# Design review: a nanobody against S-adenosylmethionine decarboxylase proenzyme

The target is the S-adenosylmethionine decarboxylase proenzyme from Planctomycetia, possibly a single domain of it.

Target sequence: MDKRVQGSEPLADFVGGTEWMIDASGCAADPLRDLQRVQSLCRRVVADLGLTIVGQPTTHTFPGPGGVTALYLLSESHLACHTYPEHEFATFNLYCCRRRPAWPWRQELERIFHARDVVVRELHRDLRVTRKESLR

Starting nanobody (VHH) sequence: QVQLQESGGGLVQAGGSLRLSCAASGYTDNITMTGWYRQAPGKEREFVAAIFWSGSTSYADSVKGRFTISRDNAKNTVYLQMNSLKPEDTAVYYCAAYRLEGGRVHDYWGQGTQVTVSS

In silico complex, binder last:
């Protein structure tokens, strides 16, 4: 019988944040041109992870290929995305200052953009490693 | 302000099934995610499955196709159906919930329930 893990922080083995890098390939071009669809996806990510948008998102659509780029300032972090309909490709970057569970990027990008492949990479930024080990 | 109570753990033979329950009580509005983590002896706690506010679900690769997470909002309960269990699934399973409070997320954890899968 063990008591609950000390402290309320899950996986508190680092100080800093988590960067998620998401690359979706083989996407259908038309959904990648759809600003409202991209914004709806980003809002779902933010809501599901309990993040809060600060101010208004900055968005832009490109003439010609029709891709979308967007930046979301969040109260604790940020979310960015960029789509390349001409390359059938979409990228997302999510920084979280506190650990969050993995969002179902693969399933949702397959559904929304018809991605054939989705690579999700997680990078931990641990301030203890850069200054001192075994802080805490 | 959220209390989580797990149930449904126990001893089962490999290939068998168990269903875990996580009942939430207290201030259960604004929960953005409820999920399951597990910790085997000598290993780090690892993510198993989650269901998000939107209804979307996420699974660890090691359990995809065998485990299913679901939610009954009327009962404030989240379930983990575990099929085709393997000895490697032996662990203490913890329910966790993230609740948005004043623009910040706070996590809540249950006491854990033991799952033991015998050969």
């Amino acid at each position: 019988m063990d008591k609950r893990v000390q402290g309320s922080e899950p996986l508190a083995d680092f100080v800093g944040g988590t960067e998620w890098m998401i690359d979706a390939s083989g996407c259908a071009a038309d959904p990648l041109r759809d600003l409202q669809r991209v914004q709806s996806l980003c809002r779902r990510v933010v809501a599901d992870l309990g993040l809060t948008i600060v101010g208004q998102p900055t968005t832009h659509t490109f003439p010609g290929p029709g891709g979308v780029t967007a930046l979301y300032l969040l109260s604790e972090s940020h979310l960015a995305c960029h789509t390349y309909p001409e390359h059938e490709f979409a990228t997302f970057n999510l920084y979280c200052c506190r650990r969050r569970p993995a969002w179902p990027w693969r399933q949702e990008l397959e559904r929304i953009f018809h991605a054939r492949d989705v690579v999700v990479r997680e990078l931990h930024r641990d301030l203890r490693v850069t200054r001192k080990e075994s802080l805490r | 302000q959220v209390q989580l109570q797990e149930s449904g753990g126990g001893l089962v033979q490999a290939g068998g099934s168990l269903r875990l329950s996580c009942a939430a009580s207290g201030y259960t509005d604004n929960i953005t995610m409820t999920g399951w983590y597990r910790q085997a002896p000598g290993k780090e706690r690892e993510f198993v499955a989650a269901i998000f506010w939107s209804g979307s679900t996420s699974y660890a690769d090691s359990v995809k196709g065998r485990f299913t997470i679901s939610r009954d909002n009327a009962k404030n309960t989240v379930y983990l159906q575990m099929n085709s269990l393997k000895p490697e699934d032996t662990a203490v399973y913890y329910c966790a919930a993230y609740r948005l409070e004043g623009g910040r997320v706070h996590d809540y954890w249950g006491q854990g329930t033991q799952v033991t899968v015998s050969s």

The site combines helices and loops. The target's helices present Arg44, Asp48 and Glu108, while its loops supply Gly50, Thr52, a basic run from Arg98 to Arg100, and a nonpolar stretch from Pro101 to Pro104. In the starting design, CDR2 meets the helices and the nonpolar stretch, and CDR3 lies near Gly50 and the arginines.

Numbering is sequential along each chain and follows no antibody scheme. All structures and binding effects described here are computed, not measured. Each mutant is built from and compared with the best design so far, called the reference.

## 1. S54R, Y98Q and L100T

In CDR2, Ser54 hydrogen-bonds to target Asp48 through both backbone and side chain. In CDR3, Tyr98 rests against target Arg100 and Pro101, while Leu100 grazes Gly50 and Thr52. The mutant ranks lower, so the starting design remains the reference.

No reliable pose emerges. Arginine may be too long to reproduce serine's close fit to Asp48, but the three mutations cannot be separated.

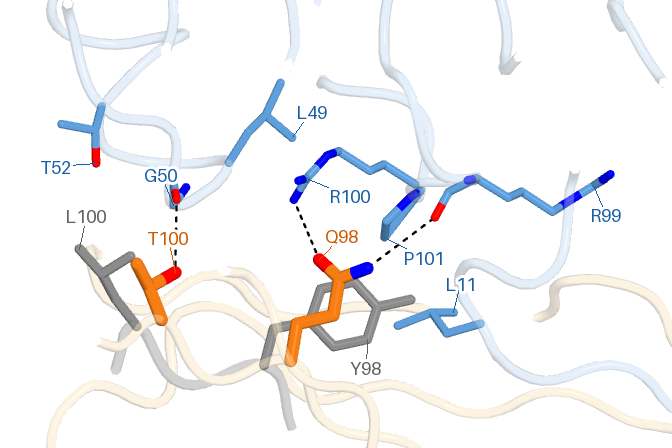
Y98Q and L100T near target Gly50, Thr52, Arg100 and Pro101, with old side chains in gray, new ones in orange and target residues in blue. Throughout, dashed lines are the polar contacts of just the one model drawn; a bond that most other predictions lack is treated as absent in the text.

## 2. G103T

Gly103 in CDR3 makes only marginal contact with target Thr52, Ser75 and Glu76. The predicted effect is neutral, and the mutation is not kept.

The pose shifts, yet threonine engages these residues no more than glycine does. The position seems to have room for a side chain, although this one adds nothing.

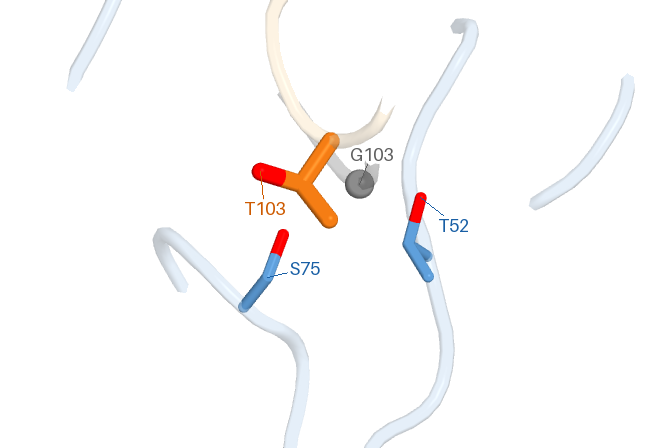
G103T beside target Thr52 and Ser75.

## 3. S56Q and Y98W

Ser56 in CDR2 hydrogen-bonds to target Arg44 and Glu108, and the binder's Tyr98 lies on target Arg100 and Pro101. The pair is computed to be unfavorable and is dropped.

The complex cannot be modelled with confidence. Both side chains grow, so crowding at either position is a possible cause.

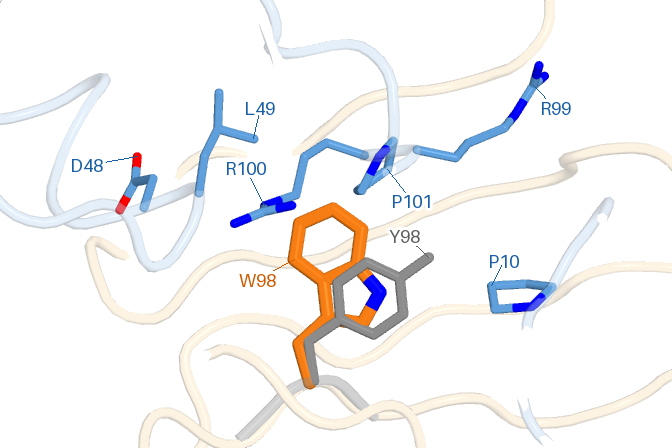
Y98W, with the mutant laid onto the reference pose, near target Leu49, Arg100 and Pro101.

## 4. L100K

Leu100 in CDR3 only brushes target Gly50 and Thr52. Lysine here is expected to enhance affinity, and this mutant becomes the reference.

Lys100 packs against Gly50 and hydrogen-bonds to the target's Thr52 and Leu51 backbone. Elsewhere, binder Thr32 bonds to the backbone of target Asp48, the binder's Trp53 backbone bonds to that same aspartate, and binder Ser54 meets target Arg44. Lysine probably suits this loop because it keeps a nonpolar stem while adding a hydrogen-bond donor that leucine's side chain lacks.

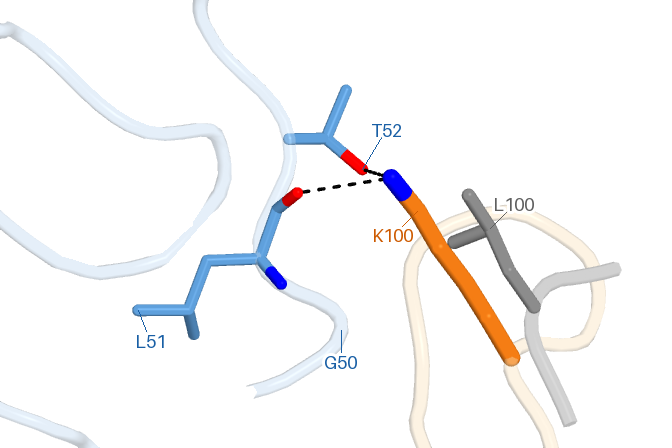
L100K beside target Gly50, Leu51 and Thr52.

## 5. F52I and S54G

Phe52 in CDR2 sits against target Asp48, Trp103 and Pro104, while binder Ser54 bonds to Asp48 and touches Arg44. The predicted effect is strongly negative, and the reference stands.

There is no trustworthy pose to inspect. Removing an aromatic face and a hydroxyl together plausibly undermines the fit around Asp48, and glycine may also loosen the loop.

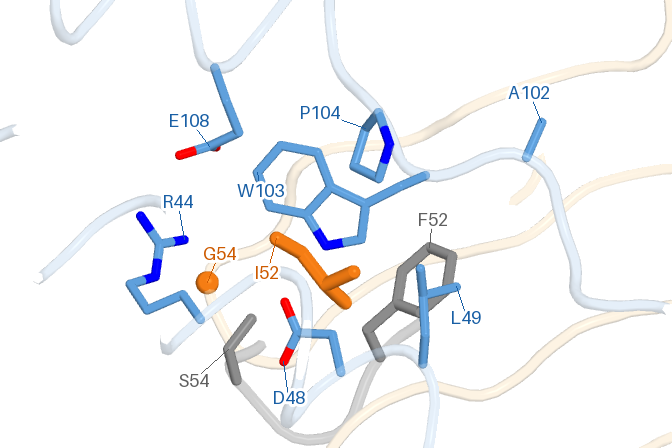
F52I and S54G among target Arg44, Asp48, Trp103 and Pro104.

## 6. M33L, S54N and Y98F

Met33 in CDR1 and Tyr98 in CDR3 both contact target Pro101, and binder Ser54 engages target Asp48 and Arg44. This mutant is far inferior by the score and is discarded.

Its placement on the target is uncertain. Each mutation looks conservative, but asparagine differs from serine in reach and bonding geometry and may fit Asp48 poorly. The other two mutations could also contribute.

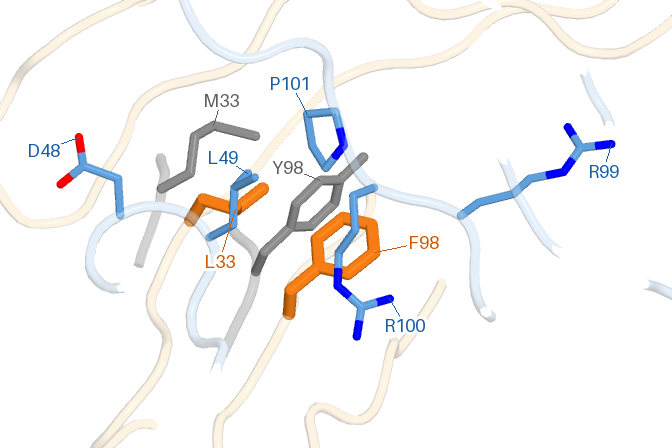
Y98F and M33L near target Leu49, Arg100 and Pro101.

## 7. H106D

His106 in CDR3 leans on target Ser8. The ranking is essentially unchanged, and histidine stays.

Aspartate finds no lasting partner, the pose moves, and binder Thr32 and Trp53 lose their hydrogen bonds to target Asp48. The contacts do not explain why these losses cost so little.

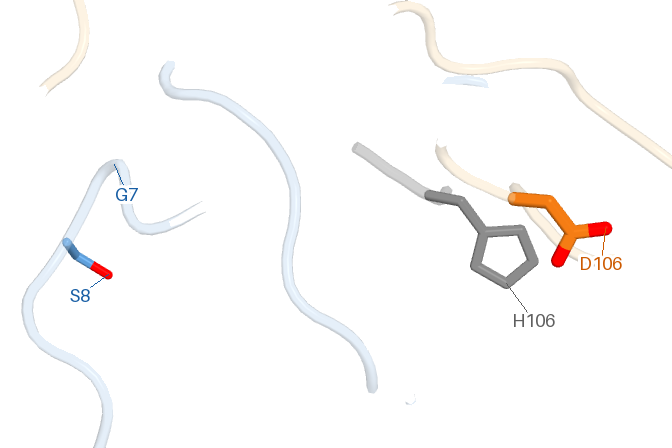
H106D beside target Gly7 and Ser8.

## 8. Y98L and V105A

Within CDR3, Tyr98 touches target Pro101, and Val105 touches target Gly50 and Arg100. The combination is computed to be favorable, and both mutations enter the reference.

In a shifted pose, Leu98 packs against target Leu49, and the Ala105 backbone hydrogen-bonds to target Glu76 and Arg98. Binder Ser58 gains a bond to the target's Ala102 backbone, and the binder's Gly103 backbone bonds to target Ser75, although binder Trp53 loses its bond to Asp48. Smaller side chains may let the CDR3 main chain approach polar partners, but neither mutation can be credited alone.

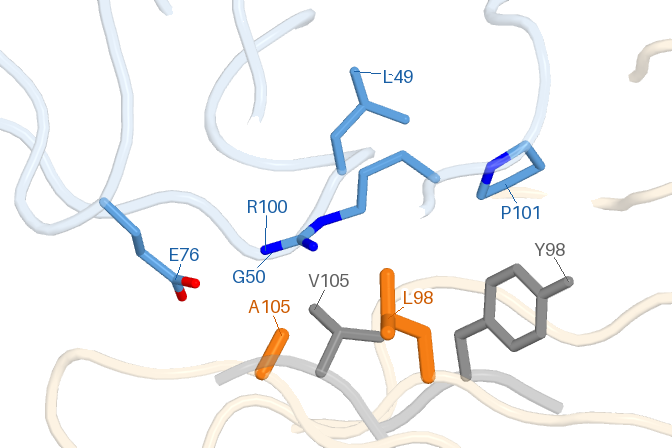
V105A and Y98L among target Leu49, Gly50, Glu76, Arg100 and Pro101.

## 9. F52K, A105Y and D107R

Binder Phe52 contacts target Asp48, Pro101, Trp103 and Pro104. In CDR3, the Ala105 backbone bonds to target Glu76 and Arg98, while Asp107 has no stable partner. The mutant ranks far lower and is set aside.

No pose is dependable, and all three mutations are suspects. Lysine puts charge on a largely nonpolar patch, tyrosine adds bulk where the backbone comes close, and arginine may be repelled by the target's basic loop.

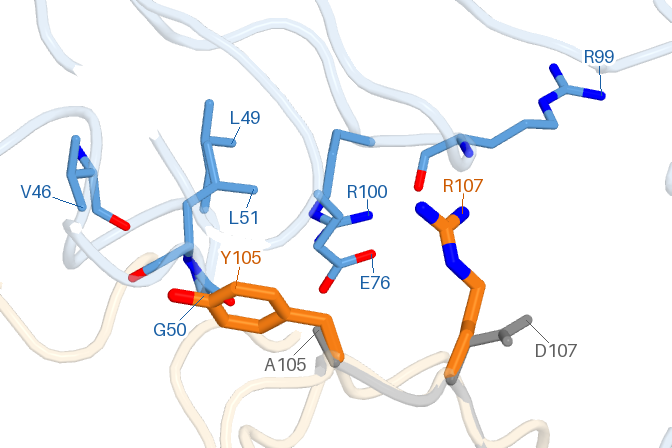
D107R and A105Y, with the mutant laid onto the reference pose, near target Glu76, Arg99 and Arg100.

## 10. S56K

Ser56 in CDR2 now hydrogen-bonds to target Glu108. The mutation is expected to reduce affinity and is not carried forward.

Lys56 forms a salt bridge with Glu108 and packs against target Trp103, but it also approaches the target's positively charged Arg44 and Arg111. Binder Thr32 and the Ser54 backbone lose their bonds to Asp48, and Ser54 parts from Arg44. Repulsion and the disturbance of neighboring contacts apparently outweigh the salt bridge.

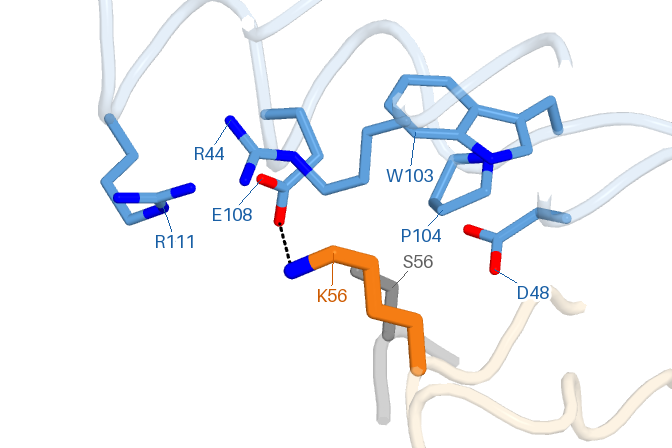
S56K among target Arg44, Asp48, Trp103, Glu108 and Arg111.

## 11. S58N and G103R

Ser58 in CDR2 bonds to the backbone of target Ala102 and touches Pro104. Gly103 in CDR3 bonds through its backbone to target Ser75. The predicted effect is positive, making this the new reference.

Asn58 preserves serine's contacts. Arg103 keeps the backbone bond and adds packing against target Thr52, while binder Thr32 gains packing against target Asp48. The added contact surface may account for the gain, though neither mutation is tested alone.

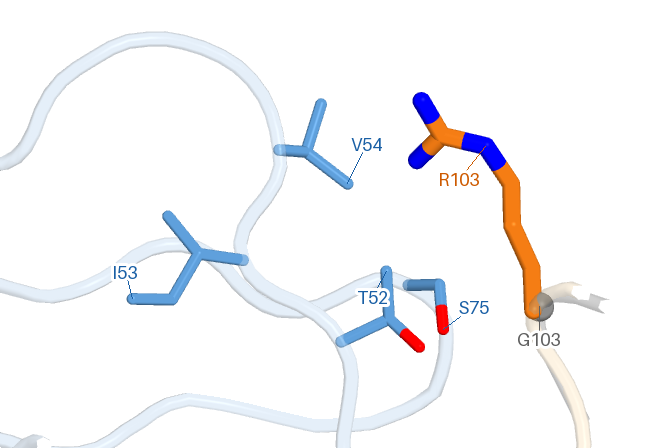
G103R near target Thr52, Ile53, Val54 and Ser75.

## 12. W53I, S56A and T57L

In CDR2, Trp53 rests on target Ala47, Ser56 bonds to target Glu108, and Thr57 skims target Pro104 and Gln107. The mutant is superior by the score, and all three mutations join the reference.

Ile53 packs against target Asp48, while Ala56 and Leu57 hardly engage the target. The pose shifts so that binder Leu98 reaches target Arg100 and Pro101, and binder Glu101 bonds backbone to backbone with target Gly50. In exchange, binder Phe52 leaves Pro101, and Lys100 loses its contacts with target Gly50 and Leu51. The benefit may come from reseating the whole interface more than from any one new side chain.

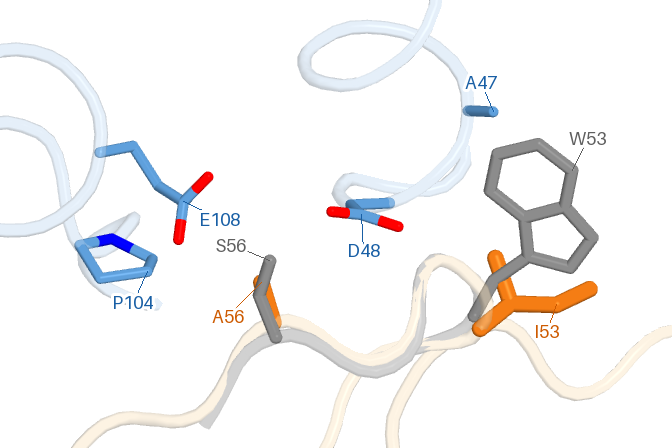
S56A and W53I, with the old binder laid onto the new pose, near target Ala47, Asp48, Pro104 and Glu108.

## 13. E101V and R103I

Glu101 in CDR3 hydrogen-bonds to target Gly50 and Thr52. Binder Arg103 now lies against target Arg98, despite their like charges. Predicted affinity stays about level, and the reference is retained.

Val101 has no steady partner in the altered pose, and Ile103 packs against target Thr52 and Ser75. Binder Gly102 and Ala105 lose bonds to target Arg100 and Arg99, respectively, but binder Lys100 recovers its contacts with target Gly50, Leu51 and Thr52. These gains and losses seem to cancel.

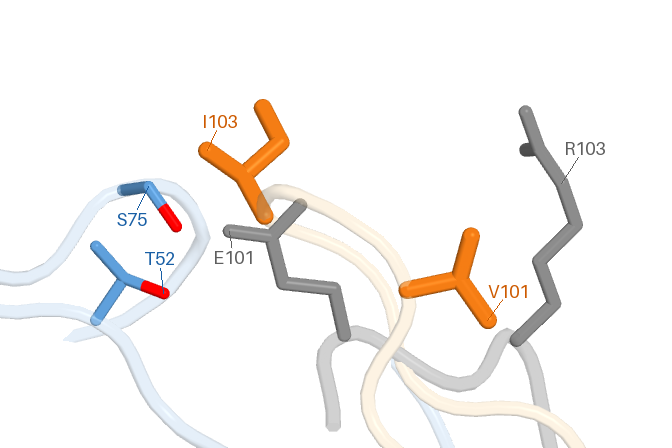
R103I and E101V, with the old binder laid onto the new pose, beside target Thr52 and Ser75.

## 14. F52V and I53K

Binder Phe52 covers target Asp48, Trp103 and Pro104, and its neighbor Ile53 also touches Asp48. The pair is computed to be highly unfavorable and is rejected.

Val52 still meets Asp48 and Pro104 but misses Trp103, while Lys53 scarcely reaches Asp48 despite its opposite charge. As the pose moves, binder Ser54 loses its backbone bond to Asp48 and its contact with Arg44, and binder Thr32 leaves target Gly50. Loss of the aromatic ring is a likely cause, although the lysine may share responsibility.

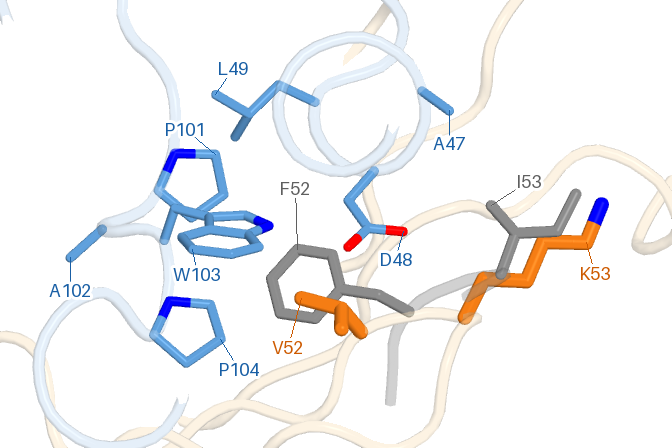
F52V and I53K among target Ala47, Asp48, Trp103 and Pro104.

## 15. N58A and E101V

Binder Asn58 bonds to the target's Ala102 backbone and touches Pro104, while binder Glu101 engages target Gly50 and Thr52. The mutant ranks about even with the reference and does not replace it.

Ala58 keeps only the Pro104 contact, and Val101 makes no persistent one. In the shifted pose, binder Leu98 and Gly102 lose contacts around target Arg100, while binder Lys100 returns to target Gly50 and Leu51, and Phe52 returns to target Pro101. Compensation again seems likely.

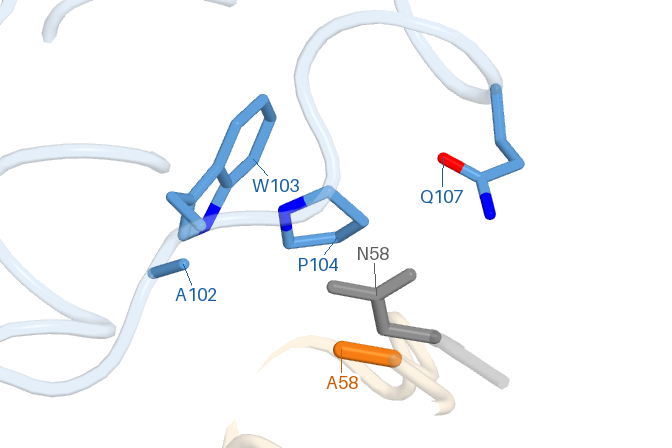
N58A beside target Ala102, Trp103, Pro104 and Gln107.

## The resulting design

The best design is mutant 12, which carries W53I, S56A, T57L, S58N, Y98L, L100K, G103R and V105A. It ranks far higher than the start, and its interface is predicted with confidence.

Final sequence: QVQLQESGGGLVQAGGSLRLSCAASGYTDNITMTGWYRQAPGKEREFVAAIFISGALNYADSVKGRFTISRDNAKNTVYLQMNSLKPEDTAVYYCAALRKEGRRAHDYWGQGTQVTVSS

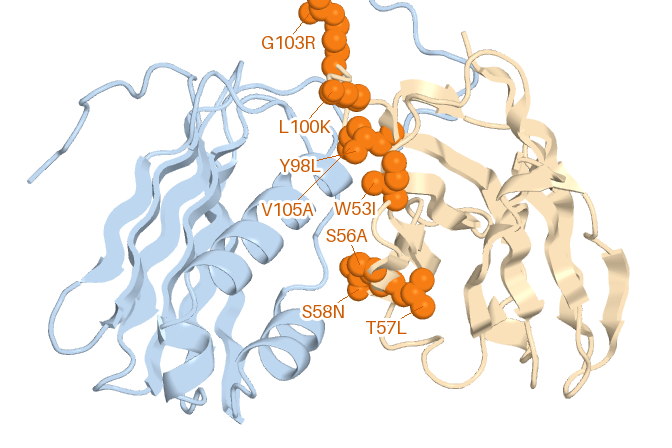
The whole final complex, with the target in pale blue, the binder in pale orange and side chains that differ from the start as orange spheres.

## What this target wants from a binder

The predictions favor a CDR2 anchored around target Asp48, with aromatic Phe52 reaching target Trp103 and Pro104, and small, polar Ser54 bonding to the aspartate. Every mutant that replaces either binder residue ranks lower, though each also carries other mutations. Binder Thr32 and Ile53 add contacts to Asp48, and Met33 covers target Pro101. Position 56 does best when small, and the hydrogen bonds from positions 56 and 58 appear dispensable.

In CDR3, the favored pairing is leucine at 98, against target Leu49, Arg100 and Pro101, with alanine at 105, whose backbone bonds to the basic loop. The target segment from Gly50 to Thr52 appears to reward a hydrogen-bonding partner, which binder Lys100 or Glu101 supplies depending on the pose. Binder position 103 tolerates varied side chains.

The predictions argue against lysine at 56, where target Glu108 is flanked by arginines. Less certainly, because the evidence comes from combined mutations, they disfavor nonaromatic residues at 52, replacements for serine at 54, and added bulk at 98 or 105.